Designing an antibody Fv against UPF0235 protein A3I40_04020

Target, UPF0235 protein A3I40_04020 from the Parcubacteria group: MKISVKVRTGAREEGVEEIDDNSFLVRVKAEPIDDKANKALLRVLARYFQVTPSVIKIIHGRSSKHKLIDVPLDNGQL

Starting Fv, with VH and VL each numbered sequentially: VH: QVQLVESGGGLIQPGGSLRLSCAVSGFTFSKANMTWVRQAPGKGLEWVSVISQYGVIKYADSVVGRFTISRDNSKNTLYLQMNSLRAEDTAVYYCASNIPSVSVGKPAEYWGQGTLVTVSS VL: DIQMTQSPSTLSASVGDRVTITCRASQSVEDDLAWYQQKPGKAPKLLIYDADKLESGVPSRFSGSGSGTEFTLTISSLQPDDFATYYCQQRDVSSPPTFGQGTKVDIK

Modelled complex:
Amino acid sequence: MKISVKVRTGAREEGVEEIDDNSFLVRVKAEPIDDKANKALLRVLARYFQVTPSVIKIIHGRSSKHKLIDVPLDNGQL
Amino acid sequence: QVQLVESGGGLIQPGGSLRLSCAVSGFTFSKANMTWVRQAPGKGLEWVSVISQYGVIKYADSVVGRFTISRDNSKNTLYLQMNSLRAEDTAVYYCASNIPSVSVGKPAEYWGQGTLVTVSS
Amino acid sequence: DIQMTQSPSTLSASVGDRVTITCRASQSVEDDLAWYQQKPGKAPKLLIYDADKLESGVPSRFSGSGSGTEFTLTISSLQPDDFATYYCQQRDVSSPPTFGQGTKVDIK
């Protein structure tokens, strides 16, 4: 599943809000230092989608507040 | 007001099958992660299975291959199909839920009252 | 799997006592830890999530602390309603969300 993500850093609380189909606003507490904010983003998305953080890939916009992210959801029985 | 109601428990012989249901009201079911937790008589809590709002499924090692979790969002109902039941599956089975969009870190905040499954000859 | 070990398994305490229950994880779970209270014949009740966040409606005498592998639930002044069994649960998404074995708090 490919999703569009707008990231807010330095938030008081972490969270995920679905804006539109496959479009999300994600709040992270981490400062806007690239590695730390991206780590926090992947952890928050992993908790939201219930997938392992290592399978989530930032496809585009690694240094941007606007990212394209691949979240594989086919990890369980259907 | 949130309500989770389990049903389908009962007495069954080893090797038998049961299907548990959990009827949900009071929140948007399709946005919830749904969990089964069990408790053997006089014992602690044991996580059994989860199904996320996006259909990601996980099982405890003790039940994988024998139990199948599913959900029907049109009926606001969570299911647990239990096959090849063993004496050690005897427990009260709880359904529990959280809504990730409200708090991504919050575990099961809503619980049913449980349904008893007894596996005995 | 991440093994969660609670201590003590049981404790006896009087109303007004400060009660401390510990939970140890076999590997780091960061702050993905919850505490539950359970009374006989009842479903568990969420007390604490993310190691130290108090659930709405839970009395302020309950507090949680810790991160990584060691966590503590504290009841600052034990009340009659607090005699129950307490469970920790880790919620690392990369592993099954396992419970500790429980700590029973009894009247001394």

All structures and binding outcomes here are computed predictions, not experimental measurements.

Step 1. Does VL S94G in CDR-L3 make a better, worse or equivalent binder? Prediction: a much worse binder. Ser94 only grazes target Thr52 and Pro53, and with glycine the model finds no reliable pose. So light a contact hardly explains the loss, but glycine's flexibility may unsettle the loop.

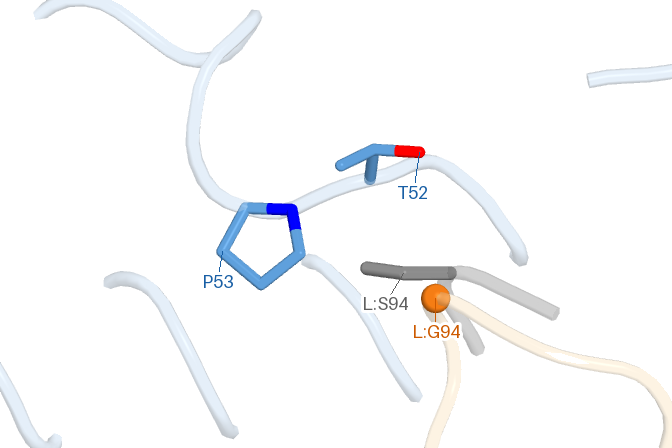
VL S94G near target Thr52 and Pro53, with the old side chain gray, the new one orange and target residues blue. The close-ups each come from a single predicted structure, whose polar contacts are dashed; the discussion ignores those that don't recur across predictions.

Step 2. Is binding worse after VH Y54I/G55L in CDR-H2? Prediction: yes, far worse. Tyr54 hydrogen-bonds to target Tyr48 and rests against Tyr48, Phe49 and Leu73, while Gly55 makes no stable contact. The variant cannot be placed with confidence. Either losing the ring or crowding the glycine site could be responsible.

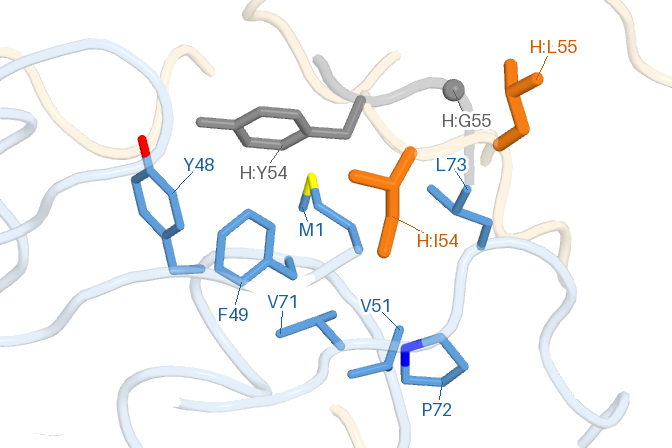
VH Y54I/G55L with target Tyr48, Phe49 and Leu73.

Step 3. Consider VL D32N in CDR-L1. Does it raise, lower or preserve binding? Prediction: it raises it. Asp32 forms salt bridges with target Arg43 and Arg47, whereas Asn32 hydrogen-bonds to Arg47 alone. VL Asp31 also loses its bridge to Arg43. A neutral amide may cost less to bury, or ease repulsion within this acidic loop. The swap enters the working design.

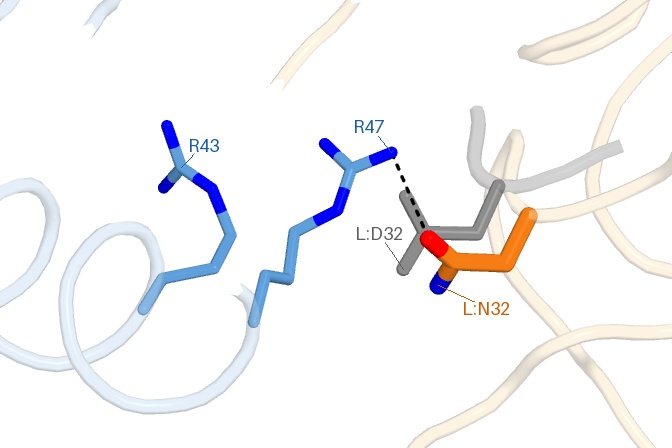
VL D32N with target Arg43 and Arg47.

Step 4. True or false: VH G105Q/VL P97Y, one swap in each CDR3, changes binding very little. Prediction: false; binding improves. Neither original residue has a stable target contact, nor does Gln105. Tyr97 gains a hydrogen bond to target Gln50, while VH Lys58 loses one to that residue's backbone. The new bond may help, but neither swap is tested alone. Both are kept.

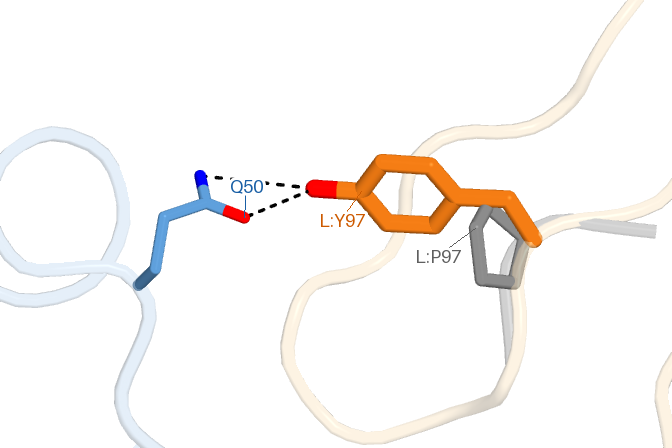
VL P97Y with target Gln50.

Step 5. Does VH S101V/VL S94Y give a better, worse or equivalent binder? Prediction: a much worse binder. Ser101 in CDR-H3 brushes target Val16 and Tyr48, and Ser94 brushes target Thr52 and Pro53. With both enlarged, no dependable pose emerges. Step 1 makes position 94 a suspect, though the valine could also contribute.

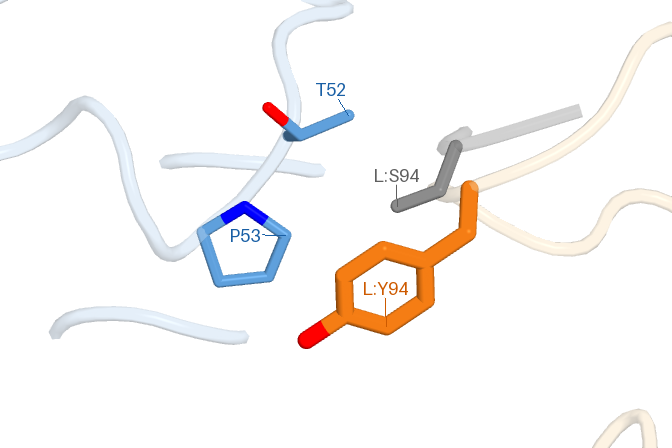
VL S94Y with target Thr52 and Pro53.

Step 6. Is binding worse after VH Q53K in CDR-H2? Prediction: yes, it is worse. Lys53 retains the glutamine's hydrogen bond to target Tyr48 and adds a salt bridge to target Glu18, but VH Lys31 loses its own bridge to Glu18. The lysines apparently compete for one partner, adding charge without adding an ion pair.

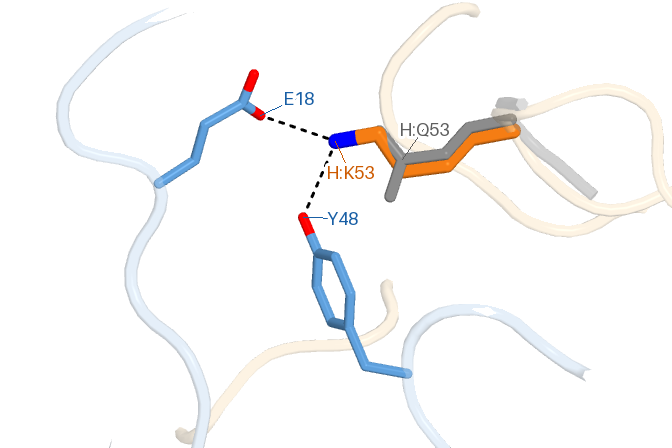
VH Q53K with target Glu18 and Tyr48.

Step 7. Consider VH K31V/Y54I. Does it raise, lower or preserve binding? Prediction: it lowers it sharply. Valine in CDR-H1 gives up the salt bridge to target Glu18. Ile54 still meets target Met1, Phe49 and Leu73, but lacks the tyrosine's contact with Tyr48. The pose shifts, and VH Val56 leaves target Gln50 and Leu73. Either swap could drive the decline.

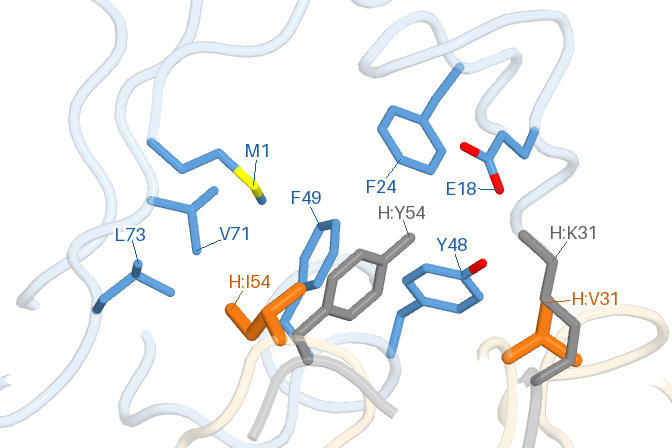
VH K31V/Y54I with target Met1, Glu18, Tyr48, Phe49 and Leu73.

Step 8. True or false: VH S101Y changes binding very little. Prediction: true. Where serine skims target Val16 and Tyr48, tyrosine lies against Gly15 and Val16, and VH Val104 picks up target Arg27. There is room for a ring, but the added contact brings no clear benefit, so Ser101 stays.

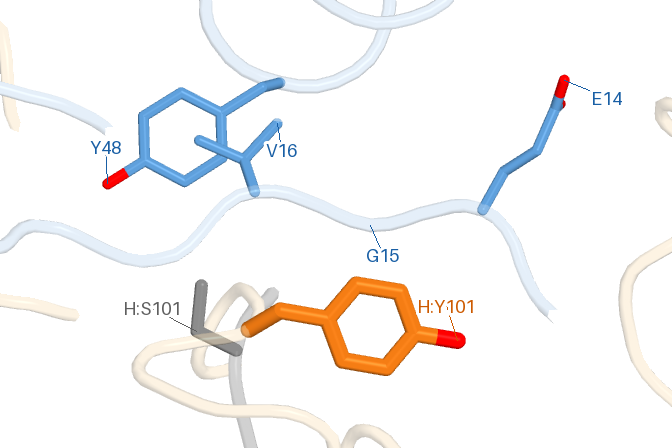
VH S101Y with target Gly15, Val16 and Tyr48.

Step 9. Does VL S95A in CDR-L3 make a better, worse or equivalent binder? Prediction: a much worse binder. Neither residue holds a stable contact with the target, so the interface offers no explanation. The serine hydroxyl may support the loop's shape.

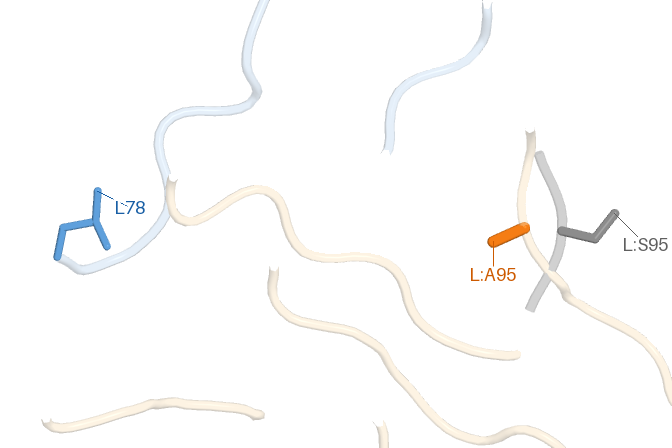
VL S95A near target Leu78.

Step 10. Is binding worse after VL S94N? Prediction: yes, far worse. Asparagine grazes target Thr52 and Pro53 just as serine does, leaving the loss unexplained by contacts. Since glycine and the tyrosine-containing pair also fare badly, the loop may depend on serine's particular size and hydrogen bonding.

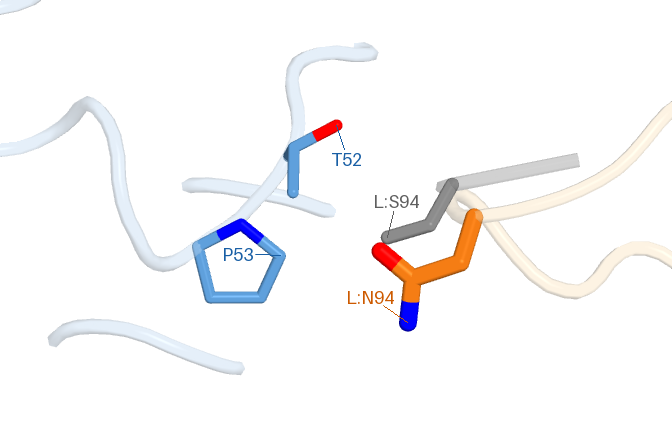
VL S94N with target Thr52 and Pro53.

Step 11. Consider VH Y54K/V56T. Does it raise, lower or preserve binding? Prediction: it lowers it greatly. Tyr54 sits against target Met1, Tyr48, Phe49 and Leu73, and Val56 against target Gln50, Val51 and Leu73. The variant yields no trustworthy pose. A charge and a hydroxyl probably suit this largely hydrophobic patch poorly, though their effects cannot be separated.

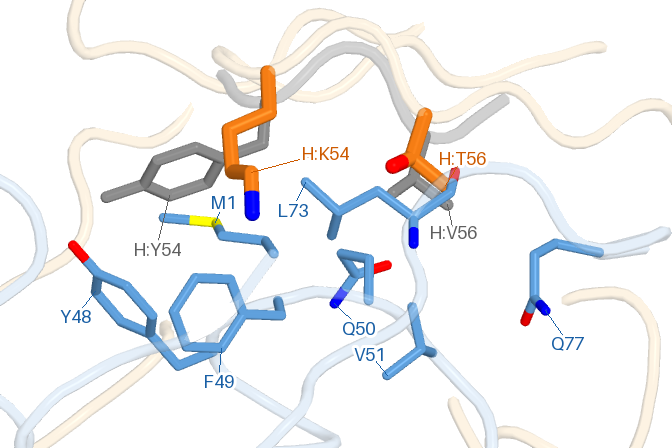
VH Y54K/V56T laid onto the earlier design's pose, with target Met1, Tyr48, Phe49, Val51 and Leu73.

Step 12. True or false: VH K58Y in CDR-H2 changes binding very little. Prediction: false; binding deteriorates. Lys58 hydrogen-bonds to target Gln50 in the working design. Tyrosine bonds to that residue's backbone and touches target Gly76, while VH Val56 loses contact with Gln50. A rigid ring may fit less comfortably here than a flexible lysine.

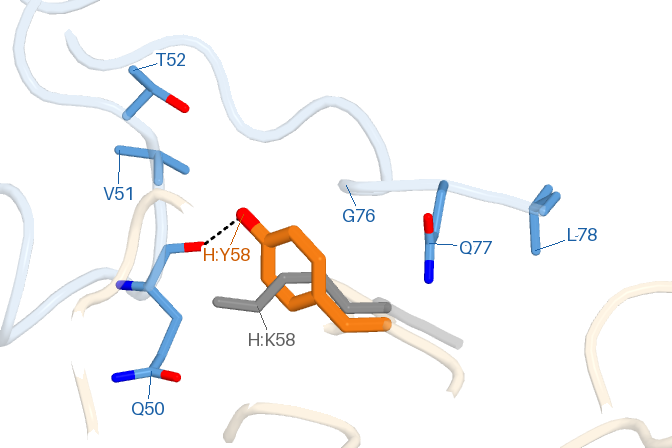
VH K58Y with target Gln50 and Gly76.

Step 13. Does VH N98W in CDR-H3 give a better, worse or equivalent binder? Prediction: a better binder. Asparagine has no stable target contact, and tryptophan only just reaches target Gln50, which VH Val56 stops touching. These changes explain little, but the large ring may fill space and brace the loop. Trp98 joins the working design.

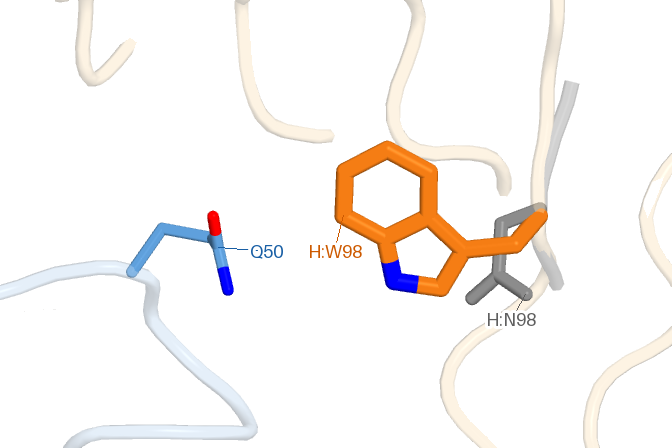
VH N98W with target Gln50.

Step 14. Is binding worse after VH W98N/S103P, both in CDR-H3? Prediction: yes, far worse. Restoring Asn98 removes the light contact with target Gln50, which VH Val56 regains. Ser103 skims target Glu14 and Gly15, whereas proline skims Glu13, Glu14, Val16 and Arg27. Undoing step 13 likely accounts for part of the loss, and proline may also distort the backbone.

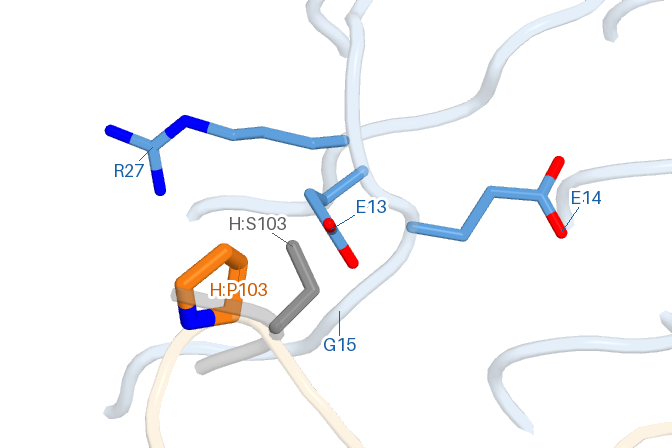
VH S103P with target Glu13, Glu14, Gly15 and Arg27.

Step 15. Consider VH Y54L. Does it raise, lower or preserve binding? Prediction: it lowers it steeply. Leucine keeps target Met1, Phe49 and Leu73 but misses Tyr48. VH Gln53 now leans on Tyr48, and VH Val56 loses Leu73. This lone swap suggests that hydrophobicity is not enough and that tyrosine's broad ring matters, consistent with the isoleucine and lysine variants.

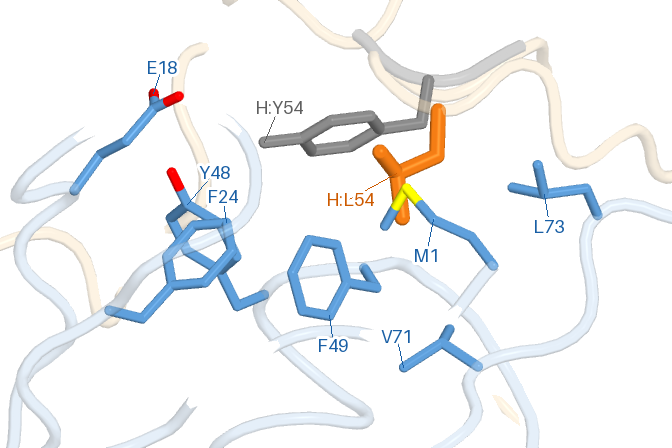
VH Y54L with target Met1, Tyr48, Phe49 and Leu73.

Step 16. True or false: VH E109A in CDR-H3 changes binding very little. Prediction: true. Neither glutamate nor alanine makes a stable target contact, so the charge appears dispensable. With no clear gain, Glu109 stays.

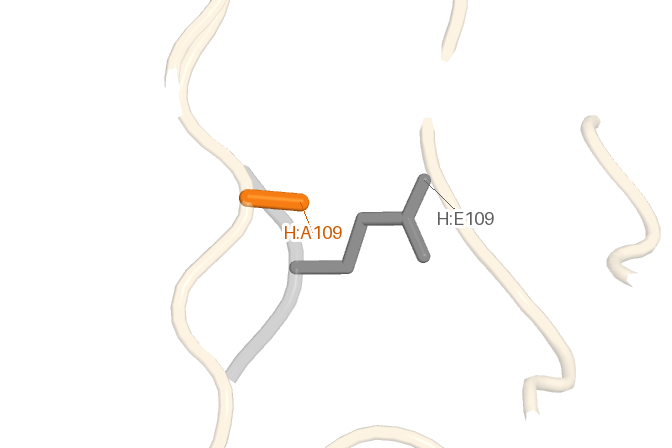
VH E109A, with no target residue close enough to be drawn.

The best design comes from step 13 and carries VH G105Q/N98W and VL D32N/P97Y. It has a confidently modelled interface and is predicted to bind far better than the starting Fv.

Its sequence is: VH: QVQLVESGGGLIQPGGSLRLSCAVSGFTFSKANMTWVRQAPGKGLEWVSVISQYGVIKYADSVVGRFTISRDNSKNTLYLQMNSLRAEDTAVYYCASWIPSVSVQKPAEYWGQGTLVTVSS VL: DIQMTQSPSTLSASVGDRVTITCRASQSVEDNLAWYQQKPGKAPKLLIYDADKLESGVPSRFSGSGSGTEFTLTISSLQPDDFATYYCQQRDVSSPYTFGQGTKVDIK

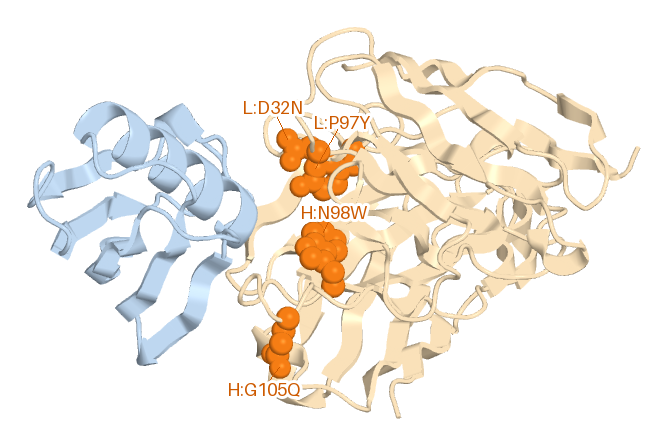
The final complex, with the target pale blue, the binder pale orange and side chains that differ from the start as orange spheres.

For this target, the predictions favor tyrosine at VH 54, spanning target Met1, Tyr48, Phe49 and Leu73, with nonpolar VH Val56 beside it on target Val51 and Leu73. Target Tyr48 also takes a hydrogen bond from VH Gln53 and contact from VH Pro100. Target Arg47 pairs with acidic VL Asp50 and neutral VL Asn32, while VL Val93 covers target Ala46 and Arg47.

Target Gln50 meets VH Ser52 and hydrogen-bonds with VL Tyr97, which is favored together with VH Gln105. Bulky VH Trp98 is also preferred. Along the target's strand, VH Lys31 pairs with Glu18, and VH Val102 lies against Glu17 and forms a backbone hydrogen bond with Val16.

The predictions argue against aliphatic or charged replacements for VH Tyr54, a competing lysine at VH 53, tyrosine at VH 58 and possibly proline at VH 103. They also favor leaving VL Ser94 and Ser95 alone, although these serines make little or no contact with the target.